# A nanobody against a four helix bundle protein

The surface this nanobody covers is a helical stretch of a four helix bundle protein from a Bdellovibrionales bacterium, where nonpolar side chains lie among charged and polar ones. The structures and binding outcomes described here all come from computation, and none has been tested at the bench.

Target sequence, possibly one domain of the protein: MFSHEKFQAYQLSICYWESVLTLLDKIPSGNSVLKDQLIRAASSISLNIAEGCGRLEERDRKRFFAIARGSAMECAAISDLLVRREPSLLDVTEQSKEDLLSIVKILSTVILKRGRGQGRSQGSRGLRG

Starting nanobody: QVQLVESGGGLVQAGGSLRLSCAASGFIDGIDAMAWYRQAPGKEREWVAAIFIADGEIKYADSVKGRFTISRDNAKNTVYLQMNSLKPEDTAVYYCYVSLNRQYWGQGTQVTVSA

A model of the two together, with the target as the first chain:
Amino acid sequence: MFSHEKFQAYQLSICYWESVLTLLDKIPSGNSVLKDQLIRAASSISLNIAEGCGRLEERDRKRFFAIARGSAMECAAISDLLVRREPSLLDVTEQSKEDLLSIVKILSTVILKRGRGQGRSQGSRGLRG
Amino acid sequence: QVQLVESGGGLVQAGGSLRLSCAASGFIDGIDAMAWYRQAPGKEREWVAAIFIADGEIKYADSVKGRFTISRDNAKNTVYLQMNSLKPEDTAVYYCYVSLNRQYWGQGTQVTVSA
Repeated sequence: MFSHEKFQAYQLSICYWESVLTLLDKIPSGNSVLKDQLIRAASSISLNIAEGCGRLEERDRKRFFAIARGSAMECAAISDLLVRREPSLLDVTEQSKEDLLSIVKILSTVILKRGRGQGRSQGSRGLRG
Repeated sequence: QVQLVESGGGLVQAGGSLRLSCAASGFIDGIDAMAWYRQAPGKEREWVAAIFIADGEIKYADSVKGRFTISRDNAKNTVYLQMNSLKPEDTAVYYCYVSLNRQYWGQGTQVTVSA
């Protein structure tokens, strides 16, 4: 089992992706740009979490988690735009945004957490994991 | 947590009017939208009207435009649905909906429009 598969933020990002696939079927025609942007941003969450989990240095891990967090916030913003164009999607998009909020909270906690080497005489770049 | 209480439903003849209200209480800071949905027997729940709180933008389903008016009491997180020129096809359970960092639903209030 890869390390990212055990990470709750990754698991939630997969759940969110499934909800995006369902949402795409409900979005009326004339919204292709927002649909494409949502697909890109939603997949970026999972991919950047996985890449972060594969990085050995803590700063690299946090950088990819920050990118994933930004992509999750982008998905929420795209959802807001979709609802303003298609108000009938209000309940469906709000349901999926609950996962996004959880992802953002988990990633924020991990990004802001102090590493083992921070605040000690050893440089943070010299620490592995 | 948020609690939603609907009121104002009832039995009315076609052509009549009803006013629904929904009071939101609890931790209500940061509401994104307040809305009404309805569900007729044997049908899926459908969106009726919404107010987006940040800018006050209002939207209606095509089936109710010109007959229904959604409004909000800014001092209280209470949303209203004024339903005029009611038709038998408006018969449904009407649900209050609040979009906050998650979705909240009221228990519903029955509206019955007799021919």

Residues are numbered sequentially along each chain, without an antibody numbering scheme. Every substitution is in the nanobody. Each mutant is built from and compared with the reference, the best design so far.

## 1. F52W/S99A

Phe52 in CDR2 rests against target Val83 and Arg84, while Ser99 in CDR3 touches and hydrogen-bonds to target Glu94. The double mutant is predicted to bind more tightly and becomes the reference.

The larger Trp52 ring extends to target Pro87, and Ala99 still meets Glu94 without the hydrogen bond. Binder Glu57 loses its salt bridge to target Arg84. Broader packing may outweigh these losses, but neither substitution can be credited alone.

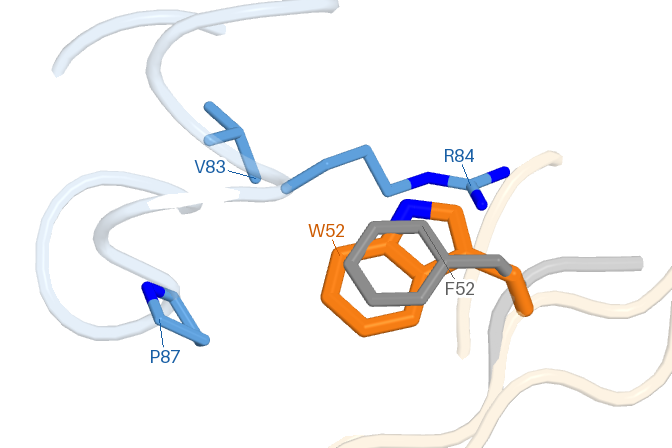
F52W beside target Val83, Arg84 and Pro87, with the old side chain gray, the new one orange and target residues blue. In every panel, a dashed line is a polar contact in that particular model; the text goes by what most predictions agree on, which may be fewer bonds.

## 2. Y97Q

Tyr97 in CDR3 lies against target Leu90 and Asp91. With glutamine here, predicted binding is greatly reduced.

The mutant cannot be placed reliably on the target. A flexible amide probably makes a poor replacement for a broad ring beside leucine.

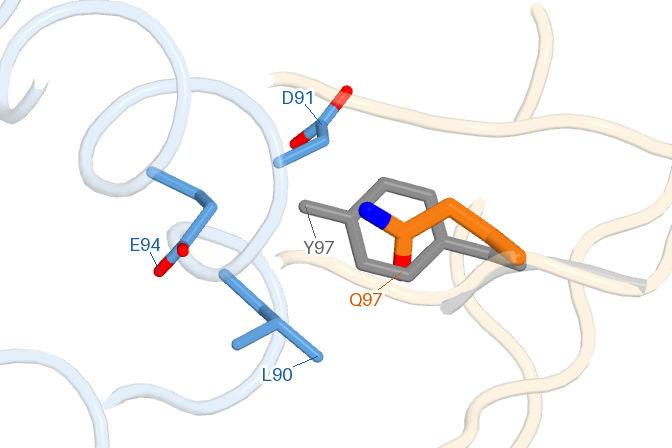
Y97Q overlaid on the reference pose, with target Leu90, Asp91 and Glu94.

## 3. D32L

Asp32 in CDR1 sits near the like charges of target Asp80 and Glu94. Leucine is expected to enhance affinity, and it is carried forward.

Leu32 only grazes target Asp80, Leu90, Glu94 and Lys97, so the benefit more likely comes from removing repulsion than from new packing.

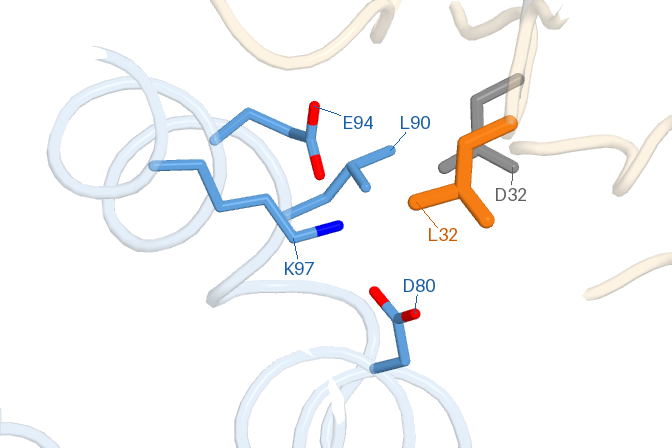
D32L with target Asp80, Leu90, Glu94 and Lys97.

## 4. A33Y

The methyl group of Ala33 in CDR1 touches target Leu90. The tyrosine mutant is predicted to bind far more weakly.

No dependable pose emerges, perhaps because the ring is too large for the space next to Leu90.

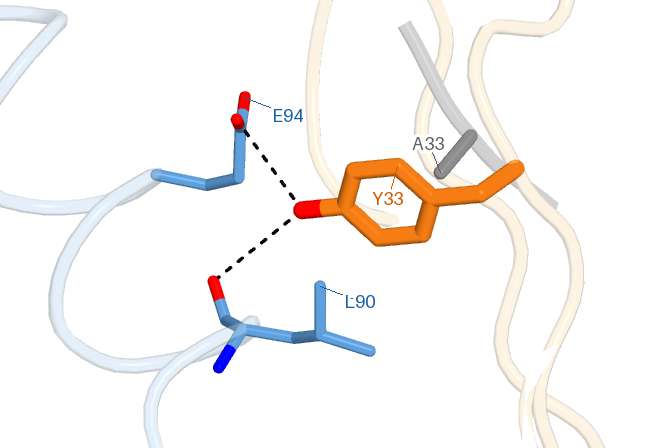
A33Y with target Leu90 and Glu94.

## 5. D55W

Asp55 in CDR2 forms a salt bridge with target Arg84. Tryptophan in its place is expected to hurt binding.

Trp55 finds no lasting contact. Binder Glu57 pairs with Arg84 instead, but in CDR3, Asn101 loses a backbone hydrogen bond to target Glu94 and Arg102 loses a salt bridge to target Glu98. The bridge from position 57 apparently cannot make up for these losses.

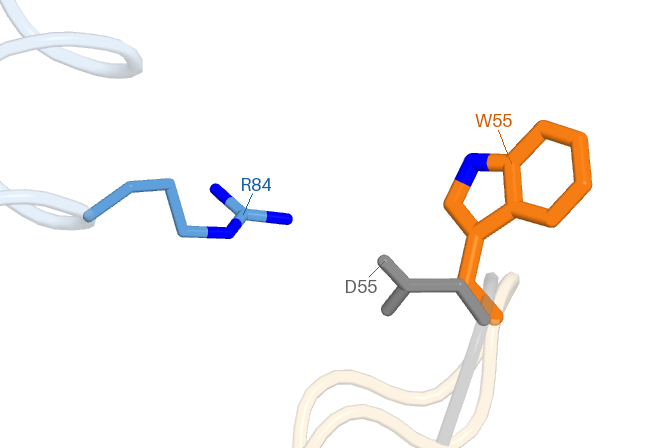
D55W with target Arg84.

## 6. W52I/N101L

Trp52 covers target Val83, Arg84 and Pro87, and the backbone of Asn101 hydrogen-bonds to target Glu94 and Glu98. Together the substitutions are predicted to impair binding severely.

The binder's position becomes uncertain. Losing the flat ring, disturbing the CDR3 loop, or both could be responsible.

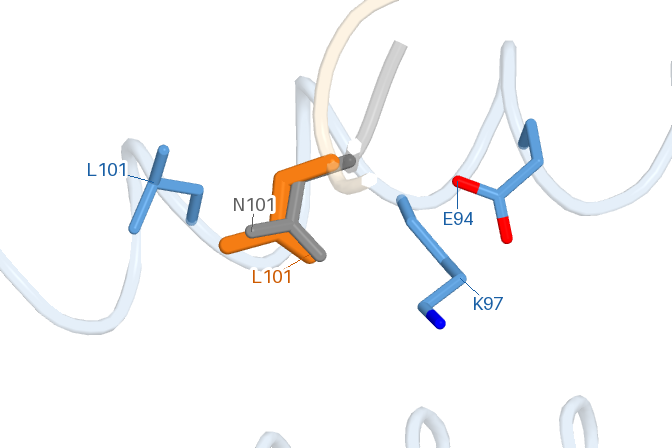
N101L with target Glu94, Lys97 and Leu101.

## 7. E57D

Glu57 in CDR2 makes only glancing contact with target Arg84. Shortening it to aspartate leaves predicted binding essentially unchanged, and the reference stands.

Asp57 does form a salt bridge with Arg84. Since binder Asp55 already pairs with that arginine in the reference, another partner may add little.

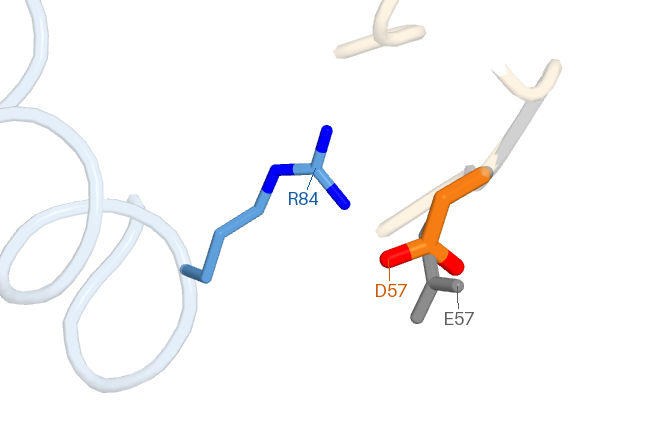
E57D with target Arg84.

## 8. W52F

This substitution restores the original residue where Trp52 spans target Val83, Arg84 and Pro87. The mutant is predicted to bind about as tightly as the reference, which keeps tryptophan.

Phe52 retains Val83 and Arg84 but falls short of Pro87, while binder Glu57 regains its bridge to Arg84. These changes may offset one another. Either ring seems to serve, which cautions against crediting tryptophan for the gain in mutant 1.

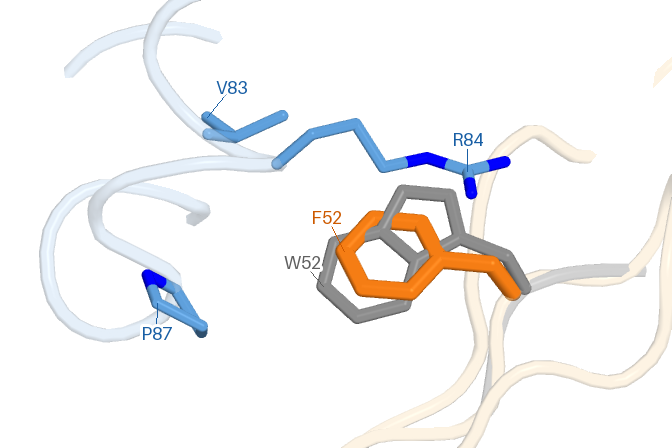
W52F with target Val83, Arg84 and Pro87.

## 9. A33D

Ala33 offers a small nonpolar contact to target Leu90. Aspartate is expected to reduce affinity sharply.

The modelled complex has no trustworthy arrangement. A carboxylate pressed against leucine would lose water without gaining a partner, and target Glu94 may also repel it.

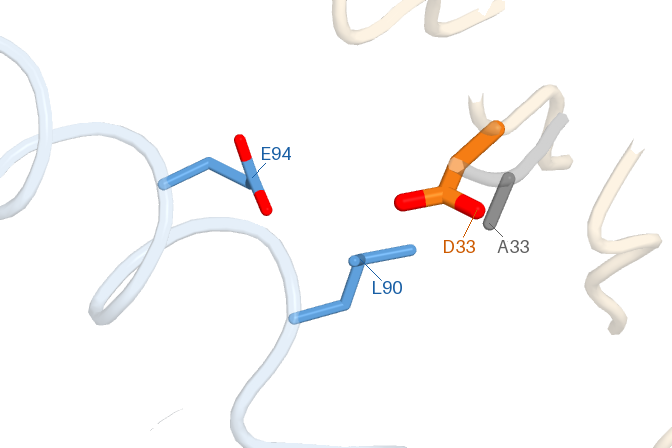
A33D with target Leu90 and Glu94.

## 10. D55V/Y97G

Asp55 pairs with target Arg84. Tyr97 contacts target Leu90 and Asp91, and here also hydrogen-bonds to the Leu90 backbone. Predicted binding is much reduced in the double mutant.

Its placement is unresolved. Valine cannot form a salt bridge and glycine has no side chain to pack, so both changes plausibly contribute.

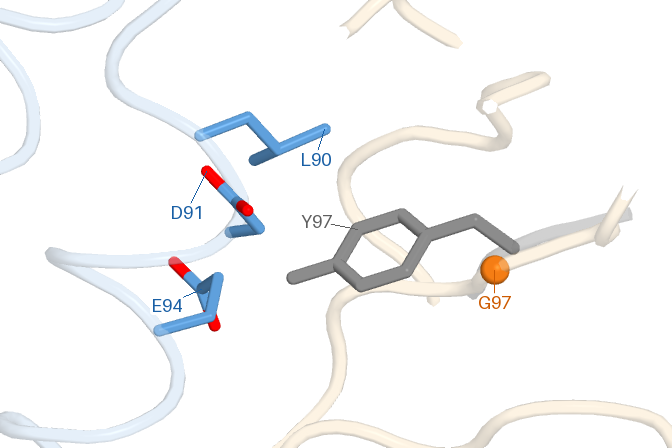
Y97G with target Leu90, Asp91 and Glu94.

## 11. L32Y/W52M

Leu32 brushes target Asp80, Leu90, Glu94 and Lys97, while Trp52 lies over target Val83, Arg84 and Pro87. This mutant is predicted to bind much more weakly.

No reliable contacts can be read from it. Tyrosine may crowd position 32, or flexible methionine may cover the target less well than a ring, and the pair does not distinguish these explanations.

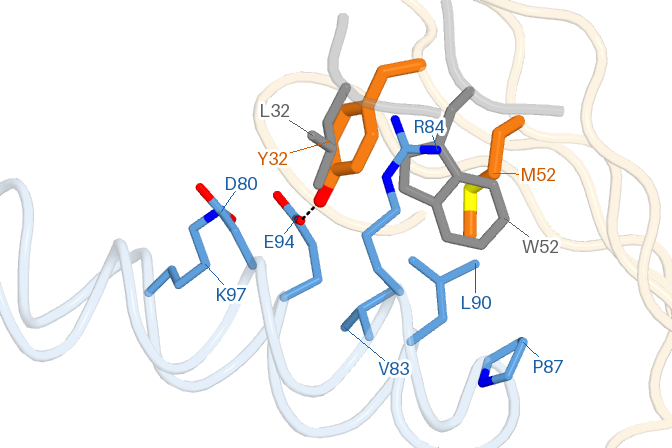
L32Y/W52M with target Asp80, Val83, Arg84, Pro87, Leu90, Glu94 and Lys97.

## 12. W52E

Glutamate replaces the ring that meets target Val83, Arg84 and Pro87. The substitution is expected to hurt binding badly.

The binder no longer settles into a clear pose. Although Arg84 offers an opposite charge, this position appears to need a broad nonpolar face against the valine and proline.

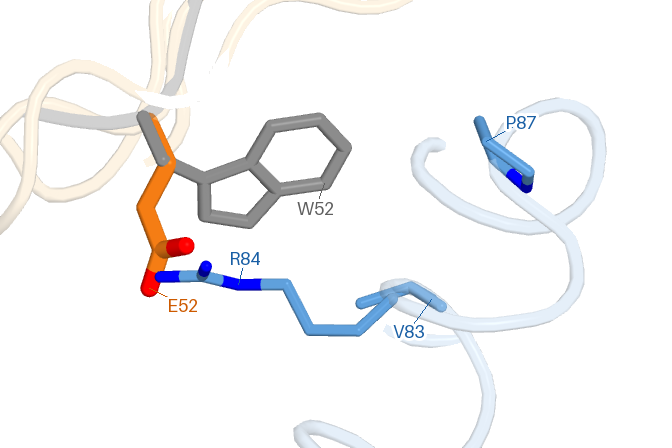
W52E overlaid on the reference pose, with target Val83, Arg84 and Pro87.

## 13. A33I

Ala33, in contact with target Leu90, now becomes isoleucine. This is predicted to improve binding, and the mutant becomes the reference.

Ile33 also sits against Leu90, and binder Lys59 gains a hydrogen bond to the backbone of target Arg84. CDR3 gives up Asn101's backbone bond to target Glu94, Arg102's bridge to target Glu98 and Gln103's contact with target Asp91. Isoleucine probably fills the space better than alanine, without the bulk of tyrosine or the charge of aspartate.

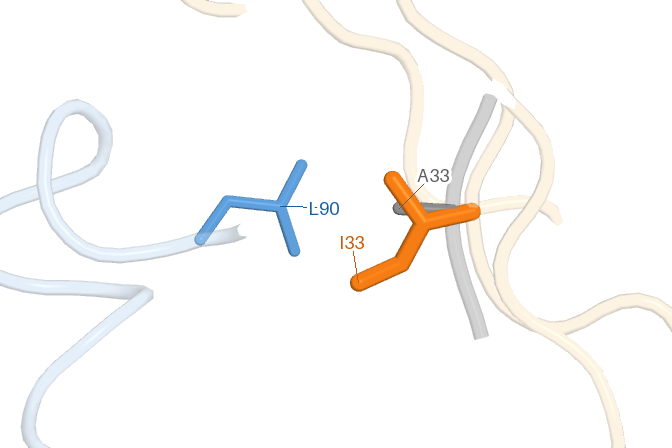
A33I with target Leu90.

## 14. N101I

Binder Asn101 now only skims target Leu101. With isoleucine, predicted binding is reduced.

Ile101 makes the same marginal contact, and binder Gln103 gains a backbone hydrogen bond to target Glu98. These contacts do not explain the decline.

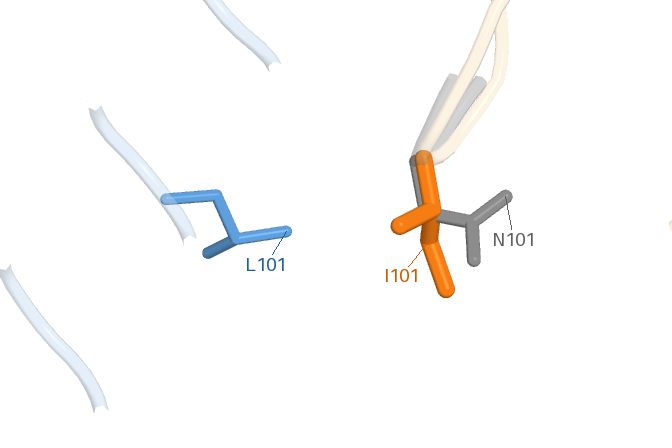
N101I with target Leu101.

## 15. Y97H

Histidine offers a smaller, more polar ring where Tyr97 meets target Leu90 and Asp91. The mutant is predicted to bind more weakly.

His97 keeps Leu90 but loses Asp91. Binder Tyr37 also loses a hydrogen bond to Asp91, although binder Gln103 gains one to that residue's backbone. The loss is milder than with glutamine, suggesting that a ring preserves part of tyrosine's role.

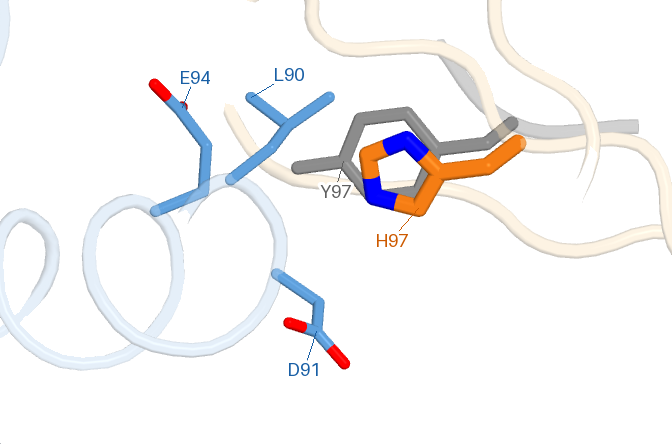
Y97H with target Leu90, Asp91 and Glu94.

## 16. W52D/Q103N

Trp52 rests on target Val83, Arg84 and Pro87, while Gln103 in CDR3 touches target Glu94 and hydrogen-bonds to target Gln95. The pair of substitutions is expected to reduce affinity greatly.

No convincing pose is found. By analogy with W52E, an acid at position 52 could be enough to explain this, leaving the effect of the shorter Asn103 unknown.

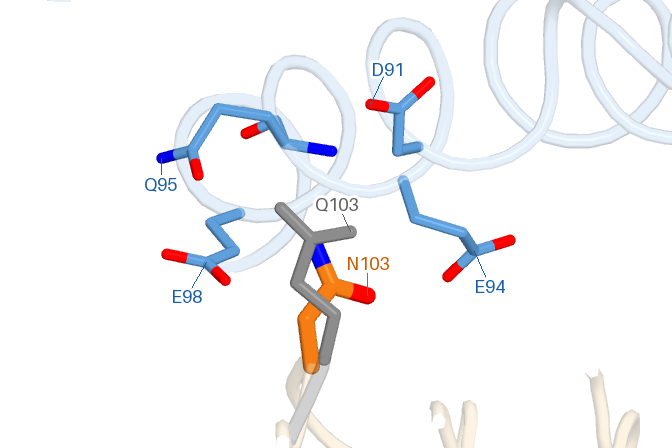
Q103N overlaid on the reference pose, with target Asp91, Glu94, Gln95 and Glu98.

## 17. Y97E

Glutamate takes the place of the tyrosine lying against target Leu90 and Asp91. It is predicted to impair binding severely.

The mutant's orientation is again uncertain. The change removes the ring and probably brings a negative charge close to target Asp91 and Glu94.

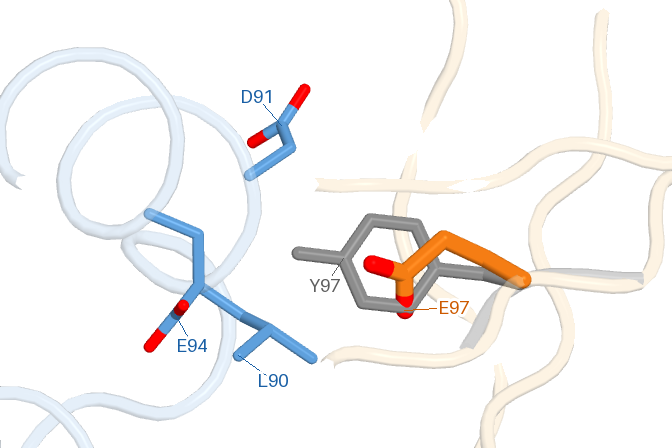
Y97E overlaid on the reference pose, with target Leu90, Asp91 and Glu94.

## What the target wants from a binder

The best design is mutant 13, carrying D32L/A33I/F52W/S99A. It is predicted to bind much more tightly than the starting nanobody, though confidence in its modelled interface is only moderate.

Final nanobody: QVQLVESGGGLVQAGGSLRLSCAASGFIDGILIMAWYRQAPGKEREWVAAIWIADGEIKYADSVKGRFTISRDNAKNTVYLQMNSLKPEDTAVYYCYVALNRQYWGQGTQVTVSA

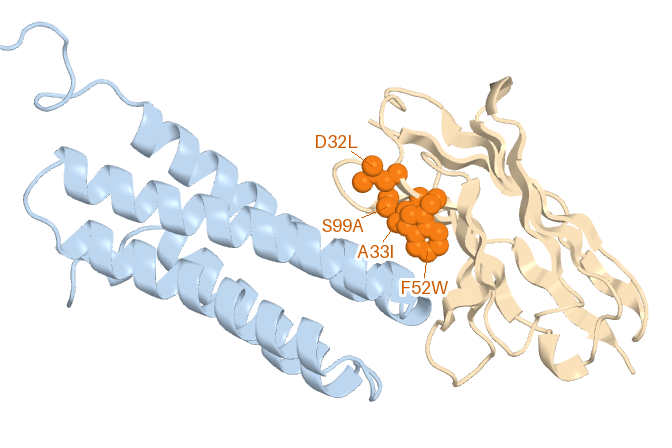
The final complex, with the target pale blue, the binder pale orange and side chains that differ from the start as orange spheres.

The predictions favor well-fitted nonpolar cover for target Val83, Pro87 and Leu90. Binder position 52 does best with an aromatic ring, either tryptophan or phenylalanine. Beside Leu90, position 33 prefers the mid-sized aliphatic isoleucine, and position 97 prefers tyrosine to every replacement tried.

Around these contacts, the predictions favor keeping binder Asp55 paired with target Arg84, and uncharged leucine over aspartate at position 32. In the final model, binder Lys59 bonds to the Arg84 backbone, Ala99 and Gln103 touch target Glu94, Gln103 bonds to target Gln95, and Arg102 rests against target Glu98. The framework also takes part, with Trp47 on target Pro87 and Ser88, and Tyr37 and Trp105 on target Asp91, although these positions were never varied.

The predictions argue against acids at binder positions 32, 33, 52 and 97, a bulky ring at 33, and loss of the ring at 52 or 97. Added hydrophobicity that makes no real contact, as with Trp55 or Ile101, is also expected to hurt.